# Designing a minibinder for an Escherichia sigma-70 family factor

The target is a sigma-70 family RNA polymerase sigma factor from Escherichia.

Target sequence: MRPVFILASDNNFFNYGIKSISYTNKKIQCVDFTNIDKLIHKDIASKKYLVCDDSSYYIYSIIFAEIEIKCICIENITLHNGTVCVYENNASTIGSINSFNSIEREIFFLYFFHQKSVKEISKITCLSIGKIYYRFNRIKSKLGIETTRKLPASLKKIFSQRIGNQYSFVNHA

Starting minibinder: MAKTLAERTREIMERLGVDTSGVDFSGVRSPEDVERLLQRLGDELTELIVAAIFLFLARPAFLNSPAGRRRLAEYAEEARRR

The two are predicted to dock like this:
């Protein structure tokens, strides 16, 4: 199966380069990060890499901890003999220290990737609406975005797609 | 010394062994401009060369490192074998 590269980098030169490879040699597949929900819903055997910048690695590592999607920085991807090589032993790799607990991950994915309303999430999780808002605040804190000016563009795009998002995951500046 | 995107693109292409004489780099200011330039060159560029240009544009520090220089030479050699 062809490895899948989910493009979450803000570096458009990198994004064009890896897409060019996917068009020409058919040994890899590229997916825009905004379409990641299609991959989460599918049970495919392909190895999945979420490709990000070093500055955003920890945020994506928190979000995708315990998911079969490996976060990798653009610096760890190169061409060798016309093929894409991934070096997974980057010294900048950091273990997850602020990972979501299981209910926080469920709520985050239902809301942002499965596009469920808070009322629907309340029914699915059997949590009150107030407890769901409490967990949104915990999620924001763990991602470090309550006061941050620098969310990766791909994540901002996903957050901005949510109608009625009262927690302002979108850039505050 | 700050090089423009046009200058960096030309430099990478020349280091990959591409003949840039007669190529118009005016107006190259964005990744989209580079894509359009390379599309205009079409069959004169291999898929490997197009991808290498973008990947080295994305990582200027790597391009100037010993590992980056070795990788560039490998791509240039592979392109000649075509």
């Amino acid at each position: 199966m062809r490895p899948v590269f989910i493009l979450a980098s803000d570096n458009n030169f990198f994004n064009y380069g890896i897409k060019s490879i996917s068009y020409t040699n058919k040994k890899i597949q590229c997916v825009d990060f905004t379409n990641i929900d299609k991959l989460i819903h599918k049970d495919i055997a392909s190895k999945k890499y979420l490709v990000c910048d070093d500055s955003s690695y920890y945020i994506y590592s928190i979000i995708f901890a315990e998911i079969e999607i490996k976060c990798i920085c653009i610096e760890n991807i190169t061409l060798h003999n016309g093929t894409v090589c991934v070096y997974e032993n980057n010294a900048s790799t950091i273990g997850s220290i602020n990972s979501f607990n299981s209910i926080e991950r469920e709520i985050f994915f239902l809301y942002f990737f499965h596009q469920k309303s808070v009322k629907e999430i309340s029914k699915i999780t059997c949590l009150s609406i107030g407890k769901i808002y409490y967990r949104f605040n915990r999620i924001k804190s763990k991602l470090g975005i309550e006061t941050t000016r620098k969310l990766p563009a791909s994540l901002k795009k996903i957050f901005s797609q949510r109608i009625g998002n009262q927690y302002s995951f979108v850039n505050h500046a | 010394m700050a090089k423009t995107l046009a200058e960096r693109t030309r430099e990478i292409m020349e280091r990959l062994g591409v003949d840039t004489s007669g190529v118009d780099f005016s107006g190259v200011r964005s990744p989209e401009d580079v894509e359009r330039l390379l599309q205009r060159l079409g069959d004169e560029l291999t898929e490997l060369i197009v991808a290498a240009i973008f990947l080295f544009l994305a990582r200027p520090a790597f391009l100037n490192s010993p590992a980056g220089r070795r990788r560039l030479a490998e791509y240039a050699e592979e392109a000649r074998r075509r």

Every structure here, and every verdict on whether a change helps, harms or preserves binding, comes from computation rather than measurement.

1. What happens when the binder's Ala51, in helix 3, changes to Val and Arg59, in the following loop, to Gln? Predicted affinity decreases sharply. Ala51 sits against the target's Ile21, and Arg59 hydrogen-bonds to the backbone of target Ile77. The variant has no reliable modelled pose. Valine may crowd a tight spot, but the two effects cannot be separated.

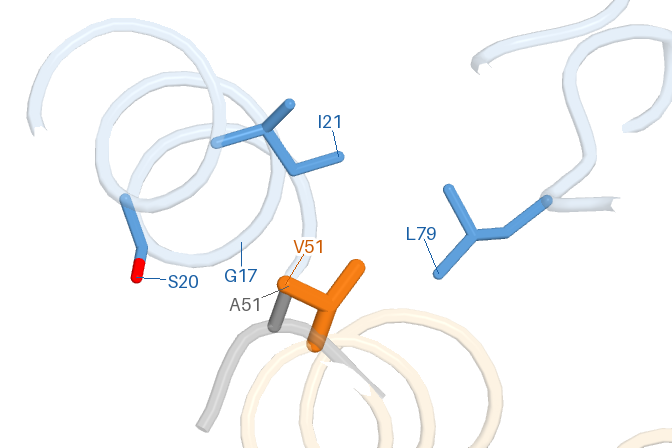
Ala51 to Val near target Gly17, Ser20, Ile21 and Leu79, with the old side chain gray, the new one orange and target residues blue. The close-ups each come from a single predicted structure, whose polar contacts are dashed; the text follows the consensus of the predictions, so the two can differ.

2. How does the starting design respond to Glu47 to Ile and Leu55 to Ala, both in helix 3? It is expected to become a much weaker binder. Glu47 rests on the target's Thr24, while Leu55 covers its Phe14, Gly17 and Leu79. The variant cannot be placed with confidence, and either change could be responsible.

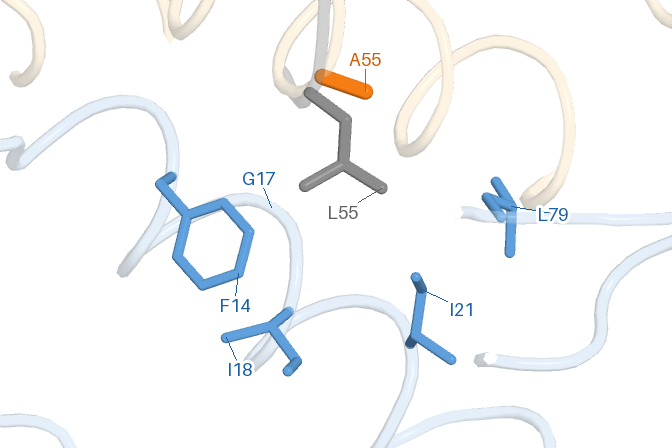
Leu55 to Ala, with target Phe14, Gly17, Ile18, Ile21 and Leu79.

3. What does Leu55 to Ala do alone? It brings a large predicted loss, again without a dependable pose, so this change is sufficient to do the damage. Alanine's methyl group probably cannot fill the hydrophobic space that leucine occupies between the target's Phe14 and Leu79.

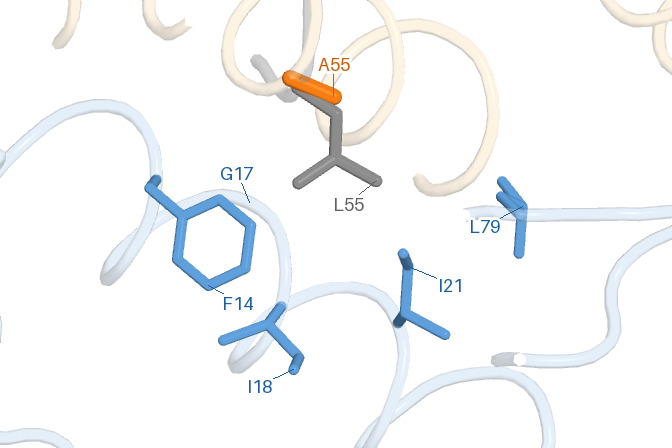
Leu55 to Ala beside target Phe14, Gly17 and Leu79.

4. What about Leu57 to Val in helix 3, with Glu78 to Leu in helix 5? The pair is predicted to be strongly deleterious. Leu57 lies against the target's Phe13 and Glu78 against its Asn81, but the new arrangement is uncertain. Valine is shorter and less suited to a helix than leucine, which may matter, though neither change is tested alone.

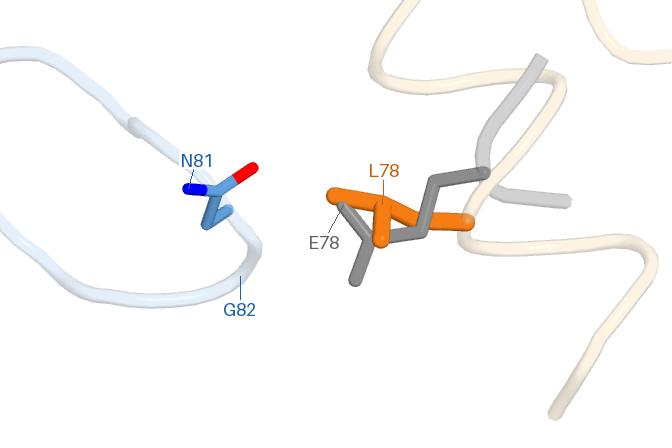
Glu78 to Leu, with target Asn81 and Gly82.

5. How does Ala58 to Tyr, at the end of helix 3, fare? It ranks lower than the starting design. Ala58 nestles against the target's Phe13 and Phe14, and its backbone hydrogen-bonds to target Asn11. The tyrosine variant yields no trustworthy pose, plausibly because so close an approach leaves little room for a ring.

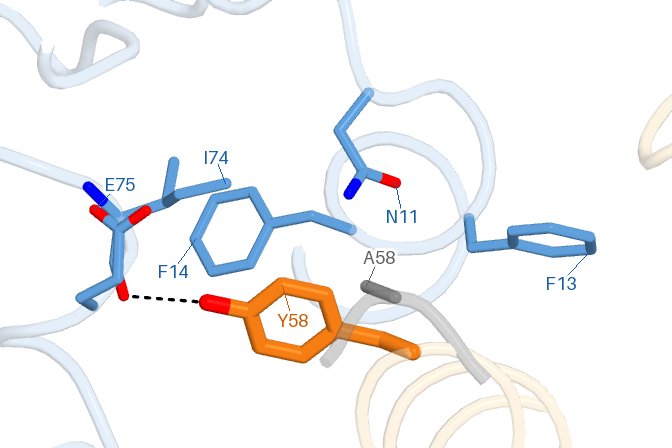
Ala58 to Tyr among target Asn11, Phe13, Phe14, Ile74 and Glu75.

6. What follows from Leu55 to Gln together with Arg59 to Gly? Predicted affinity falls steeply. Glutamine puts a polar amide where leucine met the target's Phe14 and Leu79, and glycine removes the side chain that bonded to target Ile77. Both could hurt, and no convincing pose emerges to distinguish them. The starting design stays in place.

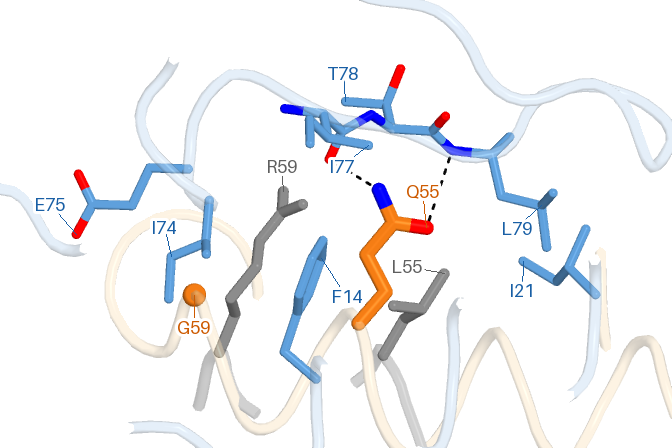
Leu55 to Gln and Arg59 to Gly, with target Phe14, Ile74, Ile77 and Leu79.

7. What is the effect of Glu35 to Gln in helix 2? It is predicted to be beneficial, and the variant becomes the best design so far. Glutamate simply leans on the target's Tyr16, whereas glutamine keeps that contact and adds a hydrogen bond. A neutral amide can both donate and accept such bonds, and may be easier to shield from water than a charge.

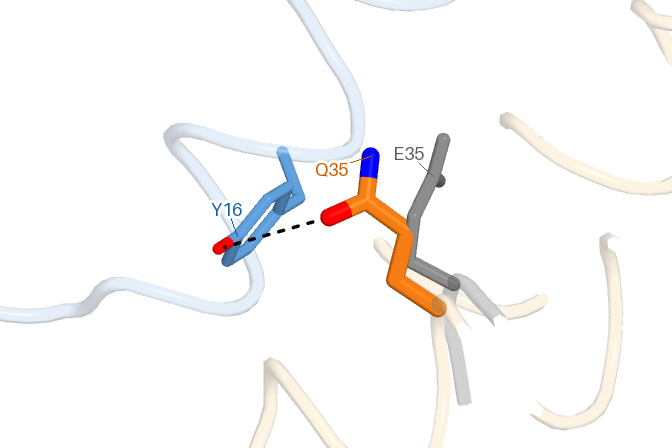
Glu35 to Gln next to target Tyr16.

8. With Gln35 in place, what do Leu48 to Glu in helix 3 and Glu78 to Gln do? They are predicted to be roughly neutral and are not kept. Leu48's contact with the target's Leu79 fades to a graze. Glu78, which in the best design so far hydrogen-bonds to the backbone of target Asn81, gives way to a glutamine that only brushes that residue. Neither interaction appears essential.

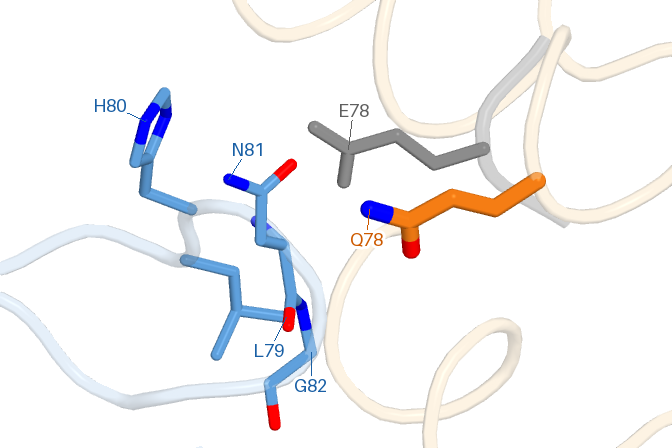
Glu78 to Gln, with target Leu79, His80, Asn81 and Gly82.

9. How do Phe54 to Trp and Leu57 to Phe, both in helix 3, affect the design? The variant ranks far lower. Phe54 lies across the target's Phe13, Tyr16 and Gly17, and Leu57 also meets that Phe13. Enlarging both may overfill a snug patch, although the pose is too uncertain to show a clash.

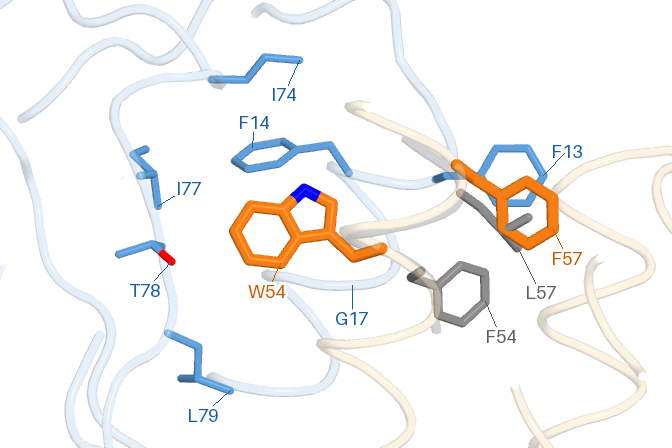
Phe54 to Trp and Leu57 to Phe, with target Phe13, Phe14, Gly17 and Leu79.

10. What comes of Arg15 to Ala in helix 1, paired with Leu55 to Phe? Predicted affinity increases, and both changes are carried forward. Position 15 has no lasting contact with the target in either form. Leu55 engages only target Phe14 in the preceding model, while phenylalanine also reaches Gly17, Ile18 and Leu79. Fuller hydrophobic packing is a plausible reason, but the ring's contribution is not isolated.

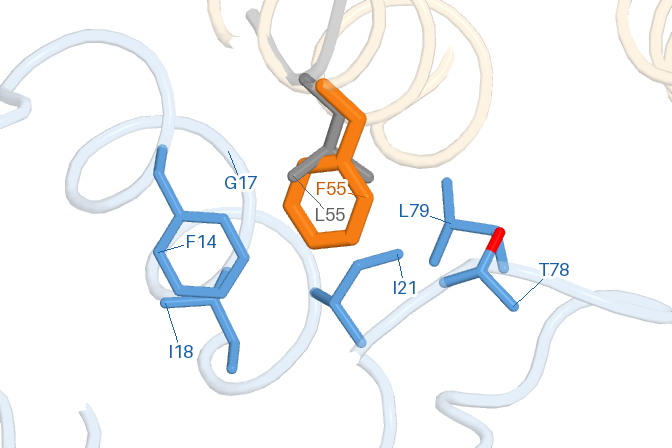
Leu55 to Phe, with target Phe14, Gly17, Ile18 and Leu79.

11. What if Asn64, in helix 4, changes to Asp and Glu78 to Tyr? The result is a predicted gain and a new best design so far. Position 64 stays off the interface. Tyr78 preserves glutamate's packing and backbone hydrogen bond with the target's Asn81. The binder's Tyr75 gains contact with target Asn81 and Gly82, while its Arg71 loses a bond to the backbone of target Leu79. Helix 5 may settle better against this loop, though Asp64 could help indirectly.

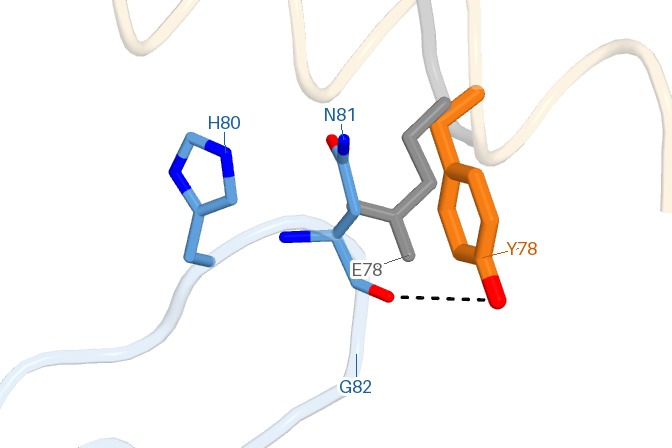
Glu78 to Tyr beside target His80, Asn81 and Gly82.

12. How does Phe55 to Leu perform alongside Arg59 to Asn? Predicted affinity is about unchanged, so neither is adopted. Leucine gives up the target's Ile18 but retains Phe14, Gly17 and Leu79. Asparagine loses arginine's bonds to the backbone of target Ile74 and Ile77, and just grazes Glu75. Elsewhere, binder Tyr78 picks up target Gly82, and binder Glu47 leaves target Thr24. Leucine thus remains workable at position 55, which tempers the case for phenylalanine.

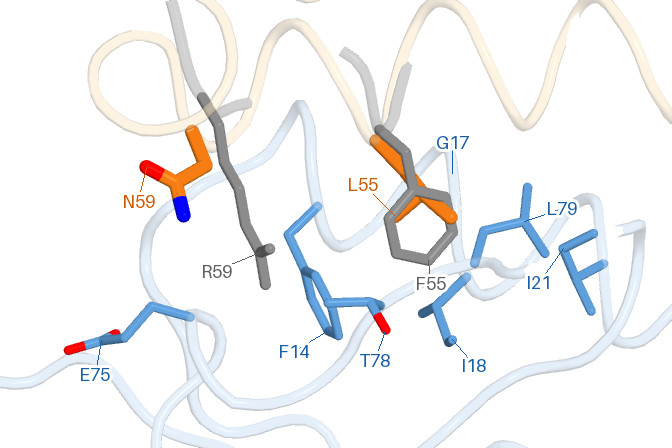
Phe55 to Leu and Arg59 to Asn, with target Phe14, Ile18, Glu75 and Leu79.

13. What do Ala51 to Gly and Phe55 to Tyr do together? The variant is expected to be a weaker binder. Glycine only skims the target's Ile21, where alanine fitted closely. Tyrosine leaves target Phe14, Gly17 and Ile18 to lie on Thr78 and Leu79, hydrogen-bonding to the latter's backbone. Binder Glu47, Val50 and Arg71 make new contacts, but Ala58 loses its bond to target Asn11. Helix 3 seems to shift, perhaps because of the new hydroxyl, the missing methyl group or both.

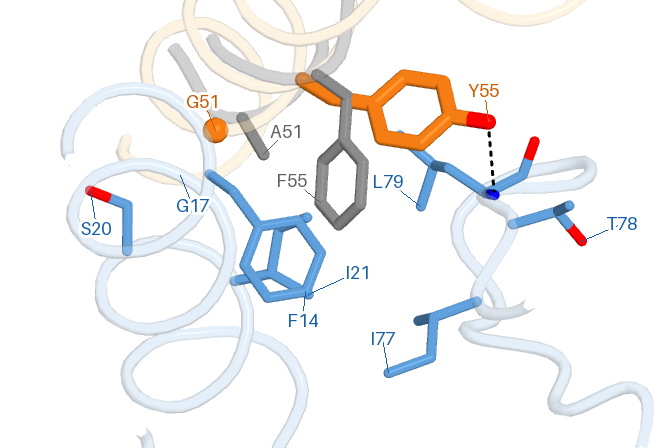
Phe55 to Tyr and Ala51 to Gly, with target Phe14, Gly17, Ile21, Thr78 and Leu79.

14. What is the outcome of Arg59 to Lys with Arg82 to Gln, at the binder's C-terminus? The variant ranks higher and becomes the best design so far. Lysine, another long, positively charged donor, makes the same bonds as arginine to the backbone of target Ile74 and Ile77. Position 82 has no stable contact before or after, so the contacts do not explain the improvement.

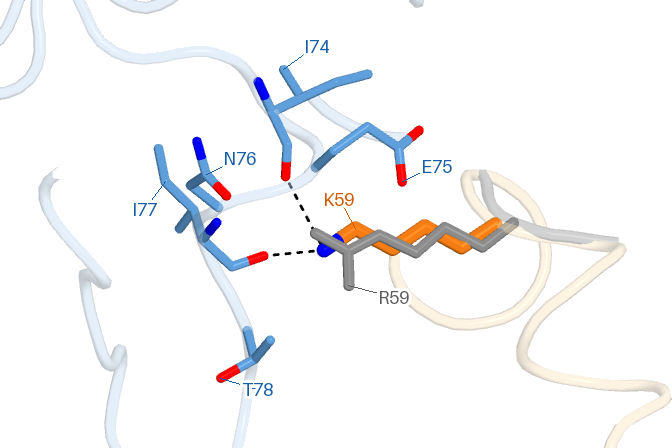
Arg59 to Lys, with target Ile74, Glu75, Asn76, Ile77 and Thr78.

15. What happens when Lys59 alone changes to Asn? The change is predicted to be about neutral, and lysine stays. The shorter asparagine loses the bonds to target Ile74 and Ile77 and finds no persistent replacement. Those bonds may add little net strength, as is common when water can satisfy the same groups.

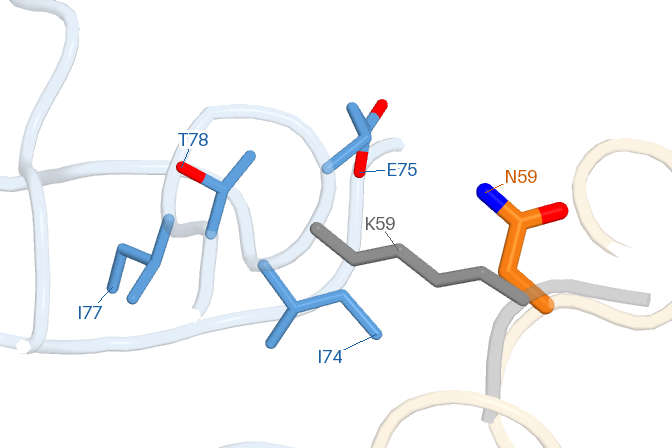
Lys59 to Asn near target Ile74, Glu75, Ile77 and Thr78.

16. How about Leu57 to His with Lys59 to Tyr? A large predicted loss follows, with no reliable pose. Histidine is a more polar partner than leucine for the target's Phe13, and tyrosine replaces the bonds to target Ile74 and Ile77 with a bulky ring. Since asparagine gave up those bonds harmlessly, histidine or tyrosine's bulk is the likelier cause.

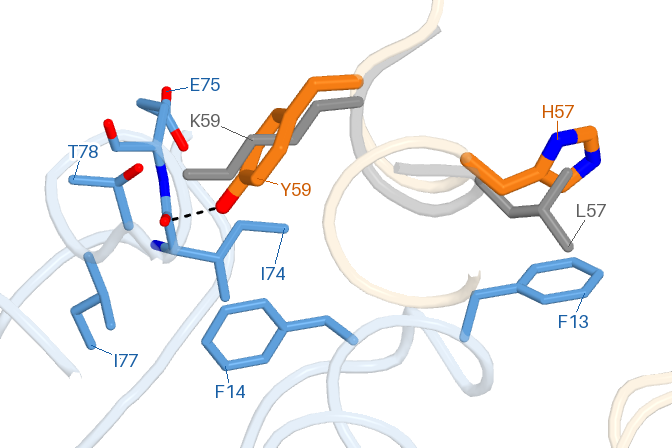
Lys59 to Tyr and Leu57 to His, with target Phe13, Phe14, Ile74 and Ile77.

17. What results from Leu57 to Ile and Ala58 to Met? Predicted affinity decreases greatly. Isoleucine still meets the target's Phe13, and methionine its Phe13 and Phe14. However, position 58 loses its backbone bond to target Asn11, and binder Lys59 loses its bond to target Ile74. Methionine may prop the helix end away, consistent with the tyrosine result at 58, though isoleucine may share the blame.

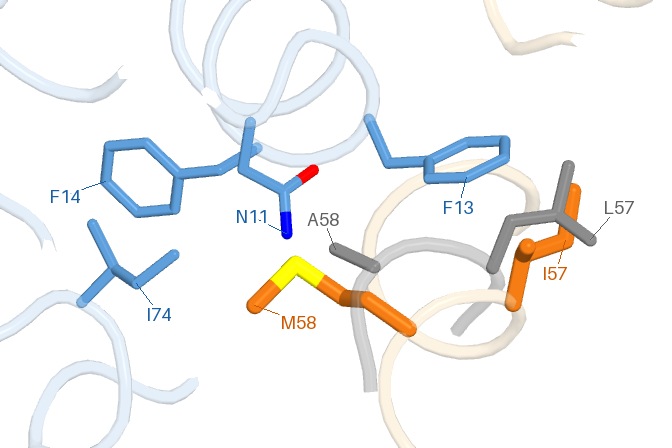
Leu57 to Ile and Ala58 to Met, with target Asn11, Phe13, Phe14 and Ile74.

The best design overall is variant 14, which ranks far higher than the start and has a confidently predicted interface. It carries Arg15 to Ala, Glu35 to Gln, Leu55 to Phe, Arg59 to Lys, Asn64 to Asp, Glu78 to Tyr and Arg82 to Gln.

Final sequence: MAKTLAERTREIMEALGVDTSGVDFSGVRSPEDVQRLLQRLGDELTELIVAAIFFFLAKPAFLDSPAGRRRLAEYAEYARRQ

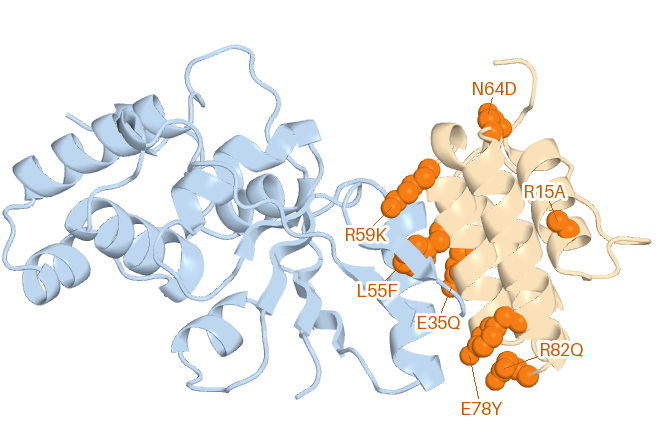
The final complex, with the target pale blue, the binder pale orange and side chains that differ from the start as orange spheres.

The predictions favor a binder whose helix 3 fits closely over the target's Phe13, Phe14, Gly17, Ile21 and Leu79. Position 55 needs a sizeable hydrophobic side chain, Phe or Leu. Position 58 does best as a small alanine, with its backbone near target Asn11. Ala51, Phe54 and Leu57 are worth keeping: every variant altering them ranks lower, though always with a second change present.

Around this core, the models favor Gln35 against target Tyr16 and, less certainly, Tyr78 beside Tyr75 at the target's Asn81 loop. Position 59 is more forgiving: Lys or Arg reaches the target's backbone, yet Asn is tolerated. The predictions argue against bulk at 58, a small or polar residue at 55, and enlarging 54 and 57 together.